Substitutions in an antibody Fv modelled against a FimD/PapC domain protein

The target was a FimD/PapC C-terminal domain-containing protein from Morganella morganii, possibly a single domain of it: MCIHLNLMIFTKIIRGFISTRQEFYLHAVRQNGRPLPFGTEVTDGNNNSIGYVGQNSLLYIRSETRPEQINVRLTDTDSGYCRITLTPDPQSEPLPCAE

The starting Fv, with its heavy chain (HC) and light chain (LC) each numbered sequentially, was: VH: QVQLVQSGAEVKKPGSSVKVSCKASGGTFNSLLISWVRQAPGQGLEWMGWIFAFPRETNYAQKFQGRVIITADESSNTAYMELNSLKSEDTAVYYCAKRGLPSSGDSGYYSLSRTLIWGQGTMVTVSS VL: DIVLTQTPLSLPVSLGDQASISCRSSQSLLDSDGNTYLHWYLQKPGQSPKLLIYKVSNRYSGVPDRFSGSGSGTDFTLKISRVEAEDLGVYFCSQADEDDRYTFGAGTKLELK

Structure prediction before any mutation:
Amino acid sequence: MCIHLNLMIFTKIIRGFISTRQEFYLHAVRQNGRPLPFGTEVTDGNNNSIGYVGQNSLLYIRSETRPEQINVRLTDTDSGYCRITLTPDPQSEPLPCAE
Amino acid sequence: QVQLVQSGAEVKKPGSSVKVSCKASGGTFNSLLISWVRQAPGQGLEWMGWIFAFPRETNYAQKFQGRVIITADESSNTAYMELNSLKSEDTAVYYCAKRGLPSSGDSGYYSLSRTLIWGQGTMVTVSS
Amino acid sequence: DIVLTQTPLSLPVSLGDQASISCRSSQSLLDSDGNTYLHWYLQKPGQSPKLLIYKVSNRYSGVPDRFSGSGSGTDFTLKISRVEAEDLGVYFCSQADEDDRYTFGAGTKLELK
């Protein structure tokens, strides 16, 4: 039985074992065009940690499945995040993080 | 509770290298951003660099560029700092640190931005 | 590089005294996001630094209310209203830019007279 999906954009083969999960980079910015906060945690729509914001507002995403929504922590308050919506169709980067 | 546990003290000769390890253990902590800071005896704190364990992106202080190599091993949740061409002035306690509050049973996905939670330190003595 | 200058470097006290420690930066620490990322750490003898105050005035979890921080721009102060034996050690201020590149003050040693 496959483990629950750690989705990667590419398939990883380890000694006769195949696992897949989503692993990708995403360039996104705040609505005002400024970079997202370096090092802040990125979560999916179910509040699972799926990555972090790297340098130059480049998000490092590692998730079991392709997320439809990505939340980026901006402040310490419960509503202190912005949201990125991923669509099945190609999207032009940088994506806006809606507040 | 997430803890950073570092390797033991080392005594080195000038011109050699040292590699200090920093293992993240305990709790639900999984920090991919590890900073390294050193403190010479009786002196202040000096930031050396950091690493994101995935995708192994690094950033080094200019003073250490070319002499320091920071690496990470995701399978063991361990970061490493290697300092080459050691000199007596490299005698110091070397700390690893993580950014912000560790992931815990708390509800927050907030971080204490640009704060450090420190490991116990590793004394490196460079003497002839 | 942003330089943080702490004064005094050594602060002899008696238990129960009020103590005040200054940290001054070479340029404003007001970030474009409106926050000021000036933090204070206490390093007790033989220990690693521990976070005490974050973002100028916020006490970290478990820090007694006798500790308070204040300031803005380039001038910051840490105060201890009644020094206890467990407060002895070296206090550091720190700042970092948006890419987690840190600088630290030289430290202030709080010690018994």

All structures and outcomes here came from computed predictions, not from measurements.

1. The first variant combined HC Phe54Tyr in CDR-H2 with LC Ser32Asn in CDR-L1. Per the model, the pair probably impaired recognition of the target. HC Phe54 had rested against the target's Glu23, Tyr60 and Arg62. Tyrosine kept the latter two and hydrogen-bonded to Arg62, but left Glu23. LC Asn32 made a backbone hydrogen bond to target Arg34, which serine had only grazed. The new bonds may not have repaid the cost of shedding water, though neither substitution could be blamed individually. The starting design stayed.

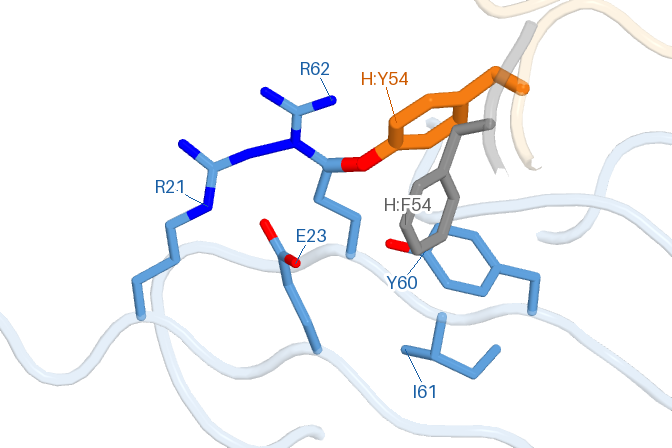
HC Phe54Tyr near target Glu23, Tyr60 and Arg62, with the old side chain gray, the new one orange and target residues blue. Here and below, any dashes link polar atoms that lie close in one sampled model; the text counts only contacts that most of the models share.

2. For HC Glu57Asp in CDR-H2, the predicted annotation was affinity-neutral. Glutamate had leaned on target Tyr60 and hydrogen-bonded to it, and aspartate did the same. The shorter acid apparently still reached its partner, but it offered no advantage and was not kept.

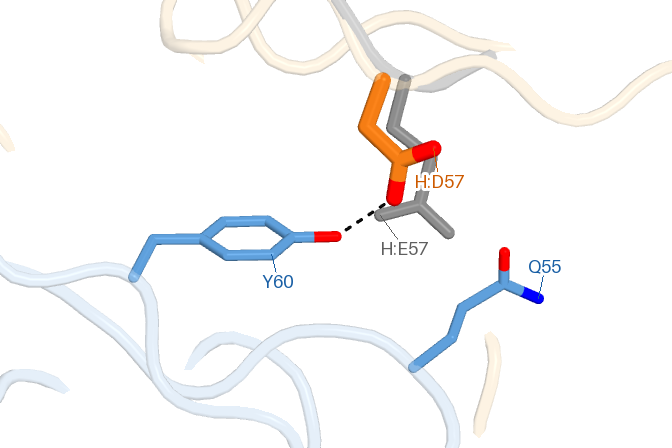
HC Glu57Asp with target Gln55 and Tyr60.

3. Given LC Asp99Phe in CDR-L3, the binder was predicted to bind no differently. Aspartate had only brushed the target's Phe38 and Gln55. Phenylalanine settled against both, and HC Glu57 gained a hydrogen bond to Gln55. An aromatic ring is a natural neighbor for Phe38, so the contacts did not explain the lack of benefit. The starting design stood.

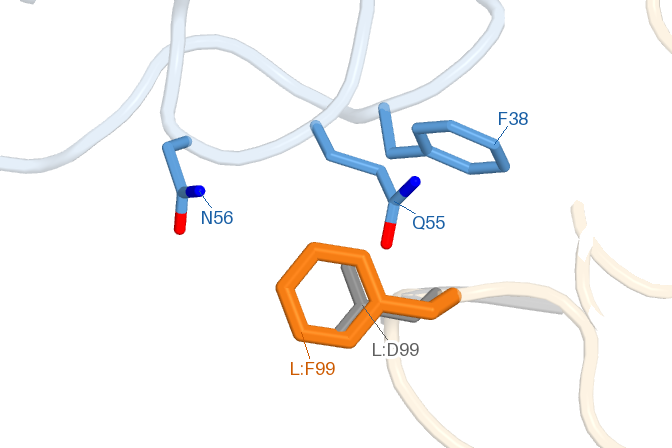
LC Asp99Phe with target Phe38, Gln55 and Asn56.

4. HC Gly105Lys in CDR-H3 and LC Tyr102Arg in CDR-L3 together probably enhanced recognition, according to the model. HC Gly105 had made no lasting contact, whereas lysine lay along target Asn47 and hydrogen-bonded to its backbone. LC position 102 had no stable partner before or after, and HC Arg99 lost its bond to the backbone of target Phe38. Lysine's reach to a target loop was a plausible source of the gain, but an indirect effect of the arginine was also possible. Both were carried forward as the best design so far.

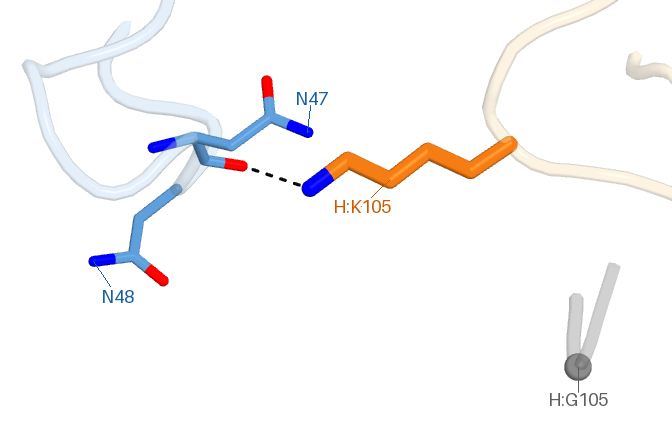
HC Gly105Lys near target Asn47 and Asn48, with the earlier binder laid onto the new pose.

5. HC Ser103Tyr in CDR-H3 was annotated as affinity-reducing in the prediction. Neither side chain engaged the target consistently. Elsewhere, HC Glu57 came away from target Gln55, and HC Arg99 lost its hydrogen bond to the backbone of target Gly39. In this background, the larger ring may have disturbed the loop without finding a partner. The substitution was set aside.

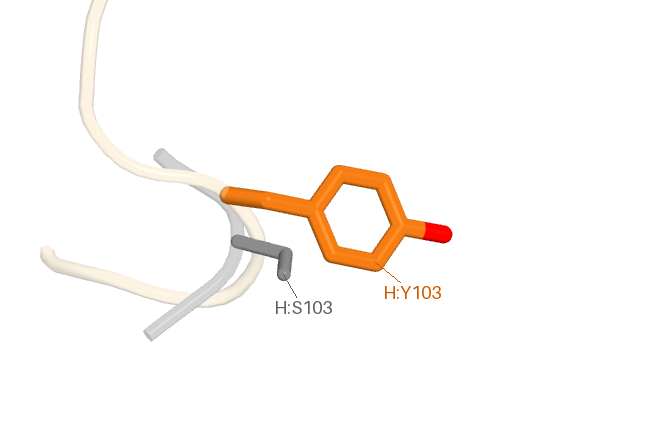
HC Ser103Tyr, with the earlier binder laid onto the new pose and no target residue near enough to draw.

6. With HC Thr115Ser in CDR-H3, the binder was expected to bind worse. The position had no regular target contact in either form, yet the pose moved. HC Tyr110 left the target's Pro37 and Leu74, HC Leu112 met Pro37 and Arg73, and HC Arg99 switched its backbone partner from Gly39 to Phe38. Threonine's extra methyl group may have helped brace the loop, so removing it could have been felt at a distance. Threonine was retained.

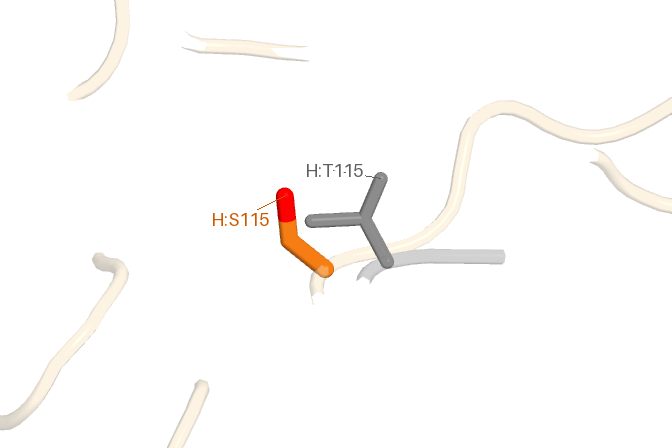
HC Thr115Ser, with no target residue near enough to draw.

7. In the model, HC Pro55Tyr in CDR-H2 probably impaired recognition severely. Proline had sat against the target's Tyr25 and Tyr60. Tyrosine kept those contacts, reached Gly54, and hydrogen-bonded to the target backbone at Tyr52, Gly54, Leu58 and Tyr60. However, HC Glu57 no longer rested on Tyr60, and HC Tyr110 lost its backbone hydrogen bond to target Asp76. A compact, rigid proline may have positioned its neighbors in a way that the added bonds could not replace. Proline stayed.

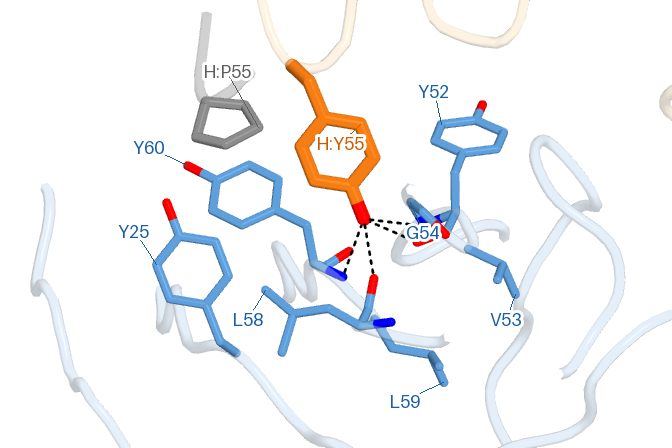
HC Pro55Tyr among target Tyr25, Tyr52, Gly54, Leu58 and Tyr60.

8. The predicted annotation for HC Arg99Ile with HC Gly108Ser, both in CDR-H3, was strongly affinity-reducing. Arginine had hydrogen-bonded to the backbone of target Gly39, which an isoleucine side chain cannot do, and glycine had skimmed target Asp76. Neither replacement held a contact. The binder shifted, pulling HC Glu57 off target Gln55 and Tyr60, while HC Leu112 found Arg73 and Thr75. Losing the polar arginine or the flexible glycine could each have contributed. Neither substitution was kept.

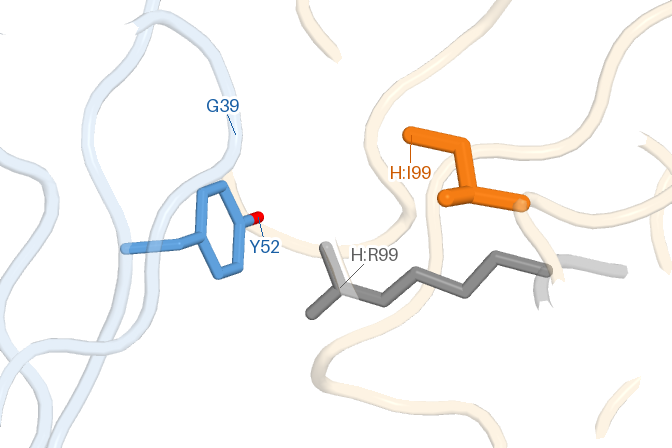
HC Arg99Ile with target Gly39 and Tyr52.

9. When HC Pro55Tyr was paired with HC Asp106Asn in CDR-H3, the binder was predicted to bind worse. Tyrosine spread from proline's partners, target Tyr25 and Tyr60, onto Gly54, Leu58 and Leu59, and bonded to the Leu58 backbone. HC Glu57 again stopped resting on Tyr60. HC Asp106 had lacked a partner, while asparagine lightly touched the target's Asp76 and Asp78. The decline was smaller than with the tyrosine alone, perhaps because a negative charge near those acids was gone. The best design so far was unchanged.

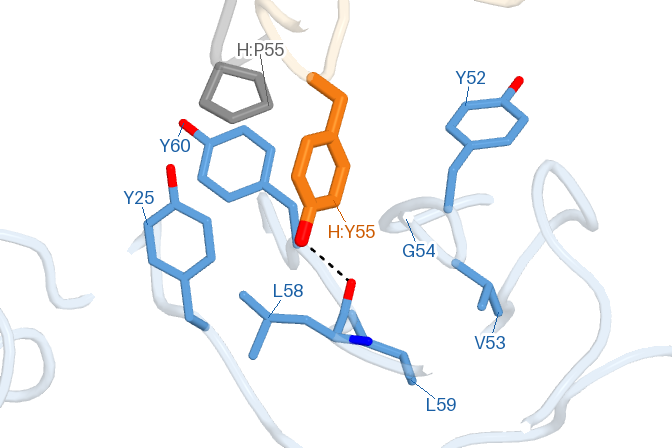
HC Pro55Tyr among target Tyr25, Gly54, Leu58, Leu59 and Tyr60.

10. Per the model, HC Pro55Trp with HC Glu57Thr probably impaired recognition badly. Proline's contacts with target Tyr25 and Tyr60 were at stake, as were glutamate's with Gln55 and Tyr60. The variant could not be placed reliably on the target, so its own contacts were unknown. The result fitted an intolerance of large rings at HC position 55, but removing the acid may also have mattered. Both were discarded.

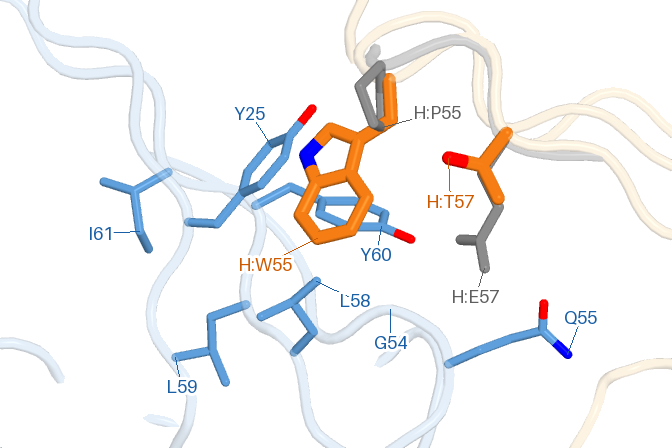
HC Pro55Trp and HC Glu57Thr near target Tyr25, Gln55 and Tyr60, with the variant laid onto the earlier design's pose.

11. HC Phe54Asp with HC Asp106Trp received a predicted annotation of affinity-reducing. Aspartate gave up the ring's contacts with target Glu23, Tyr60 and Arg62, and put a negative charge beside Glu23. Tryptophan lay against target Arg73 from a previously idle position, while HC Glu57 slipped off Tyr60. Lost packing and charge repulsion plausibly outweighed the new contact, although the substitutions were not separated. Neither was adopted.

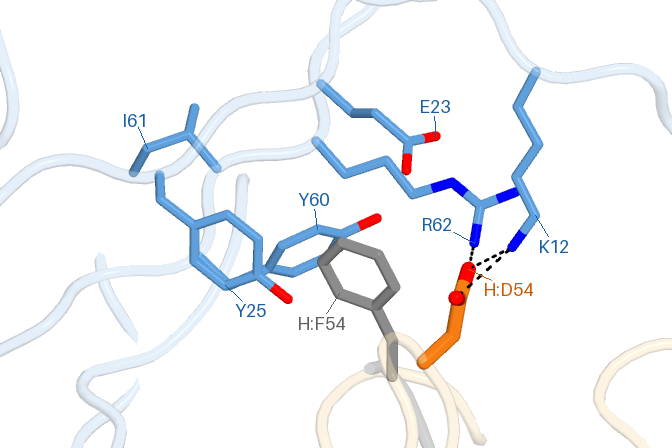
HC Phe54Asp near target Glu23, Tyr60 and Arg62.

12. Given HC Leu33Val in CDR-H1 and HC Arg99Trp, the binder was expected to bind worse. The shorter valine lost leucine's faint contact with target Phe38. Tryptophan covered Phe38 and Gly39 but lacked arginine's hydrogen bond to the Gly39 backbone. The pose changed, and HC Tyr110 lost its backbone bond to target Asp76. As with isoleucine, a hydrophobic residue at HC position 99 may have been a poor match for exposed backbone, though valine could have shared the blame. The pair was dropped.

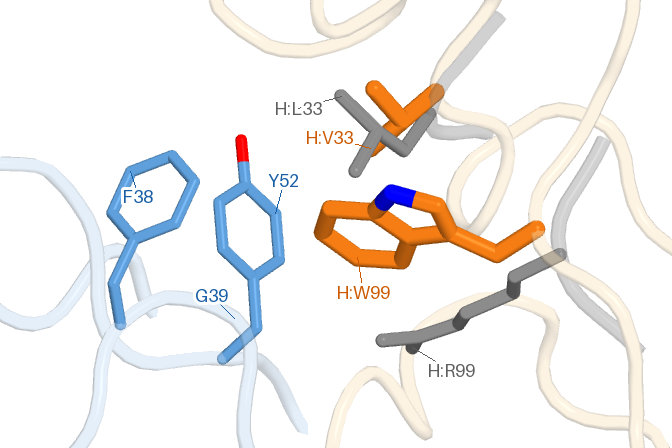
HC Arg99Trp and HC Leu33Val with target Phe38, Gly39 and Tyr52.

13. By the model's estimate, HC Leu33Lys with HC Gly108Asn probably impaired recognition greatly. Lysine, like leucine, only grazed target Phe38, and asparagine added a light touch on Arg73 to glycine's on Asp76. As the binder repositioned, HC Arg99 traded target Gly39 for a salt bridge with Glu41, HC Glu57 left Gln55, and HC Tyr110 lost its bond to Asp76. A charge beside Phe38 may have been costly, or the loop may have needed glycine's flexibility. Neither substitution was carried forward.

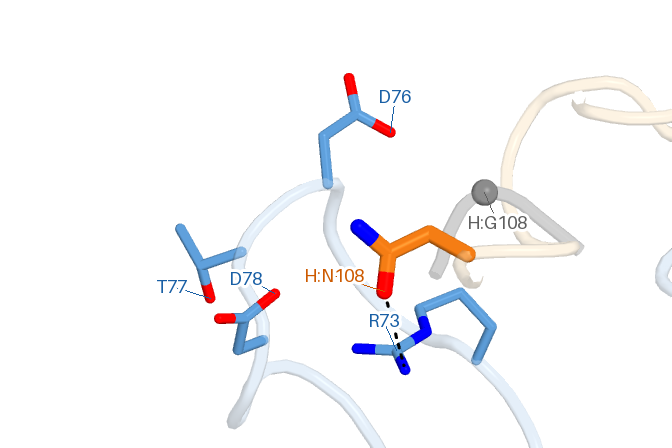
HC Gly108Asn near target Arg73, Asp76 and Asp78, with the earlier binder laid onto the new pose.

14. For HC Phe29Ser in CDR-H1 with HC Ser103Tyr, the predicted annotation was affinity-enhancing. Both positions had lacked stable contacts, and now serine brushed target Tyr52 and tyrosine brushed Asp76. The pose shifted, bringing HC Phe54 onto target Gly51 and Tyr52. This came despite HC Arg56 approaching the like-charged target Arg62, HC Tyr110 leaving Pro37 and Leu74, and HC Arg99 releasing Gly39. Since the tyrosine alone had fared worse in the same background, adding serine reversed the outcome, perhaps by letting the heavy-chain loops reseat. Whether serine needed the tyrosine was untested. The pair became the best design so far.

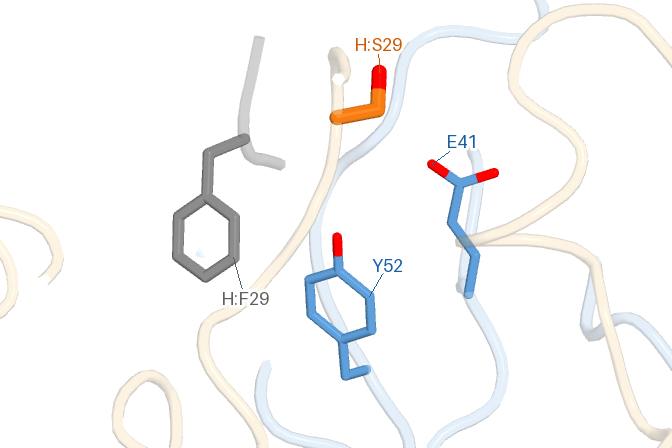
HC Phe29Ser near target Glu41 and Tyr52, with the earlier binder laid onto the new pose.

15. With HC Gly100Pro in CDR-H3, the binder was predicted to bind better. Neither residue held a target contact, but the neighboring HC Leu101 now nestled against target Gly39 and Tyr52. HC Arg56 gained a salt bridge with target Glu23, while HC Ser31 lost a backbone hydrogen bond to Tyr52. Proline restricts the backbone and may have fixed the loop in a shape that presented the leucine. The substitution was kept.

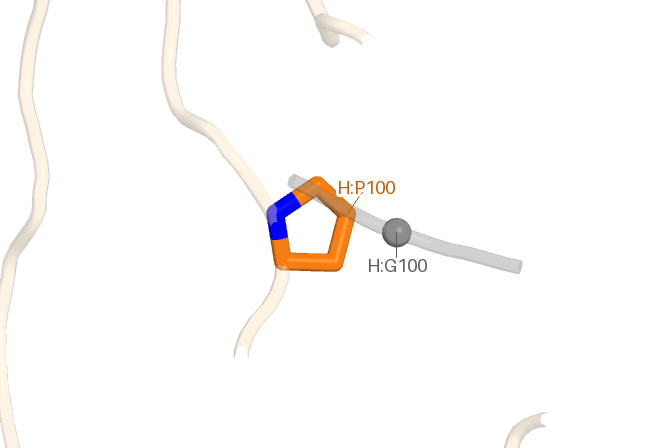
HC Gly100Pro, with no target residue near enough to draw.

The best design overall carried HC Phe29Ser, Gly100Pro, Ser103Tyr and Gly105Lys, plus LC Tyr102Arg. It had a confidently modelled interface and was predicted to bind far better than the start: VH: QVQLVQSGAEVKKPGSSVKVSCKASGGTSNSLLISWVRQAPGQGLEWMGWIFAFPRETNYAQKFQGRVIITADESSNTAYMELNSLKSEDTAVYYCAKRPLPYSKDSGYYSLSRTLIWGQGTMVTVSS VL: DIVLTQTPLSLPVSLGDQASISCRSSQSLLDSDGNTYLHWYLQKPGQSPKLLIYKVSNRYSGVPDRFSGSGSGTDFTLKISRVEAEDLGVYFCSQADEDDRRTFGAGTKLELK

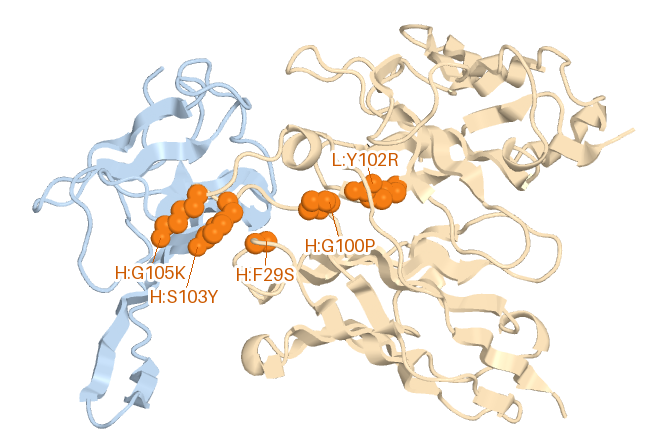
The whole final complex, with the target pale blue, the binder pale orange and side chains that differ from the start as orange spheres.

The predictions favored aromatic and aliphatic cover for the target's Phe38, Gly39, Tyr52 and Tyr60, supplied by HC Leu33, Trp50, Phe52, Phe54 and Leu101. Around that core, they suggested a compact proline at HC position 55 and an acid at HC position 57 to hydrogen-bond with target Tyr60. HC Arg99 bonded to exposed target backbone, and salt bridges joined HC Arg56 to target Glu23 and HC Glu74 to target Arg62. HC Pro102, Tyr103, Ser104 and Leu112 extended the interface over the target's Thr40, Glu41, Asn47, Ser49, Thr75 and Asp76.

Loop shape appeared to matter too, with serine favored at HC position 29, proline at 100 and threonine at 115. The predictions argued against large rings at HC position 55. Less certainly, because these came in pairs, they disfavored an acid at HC position 54, hydrophobic replacements for HC Arg99, and changes to HC Leu33 or Gly108. Added contacts were a poor guide when they came at the expense of those the neighboring residues already made.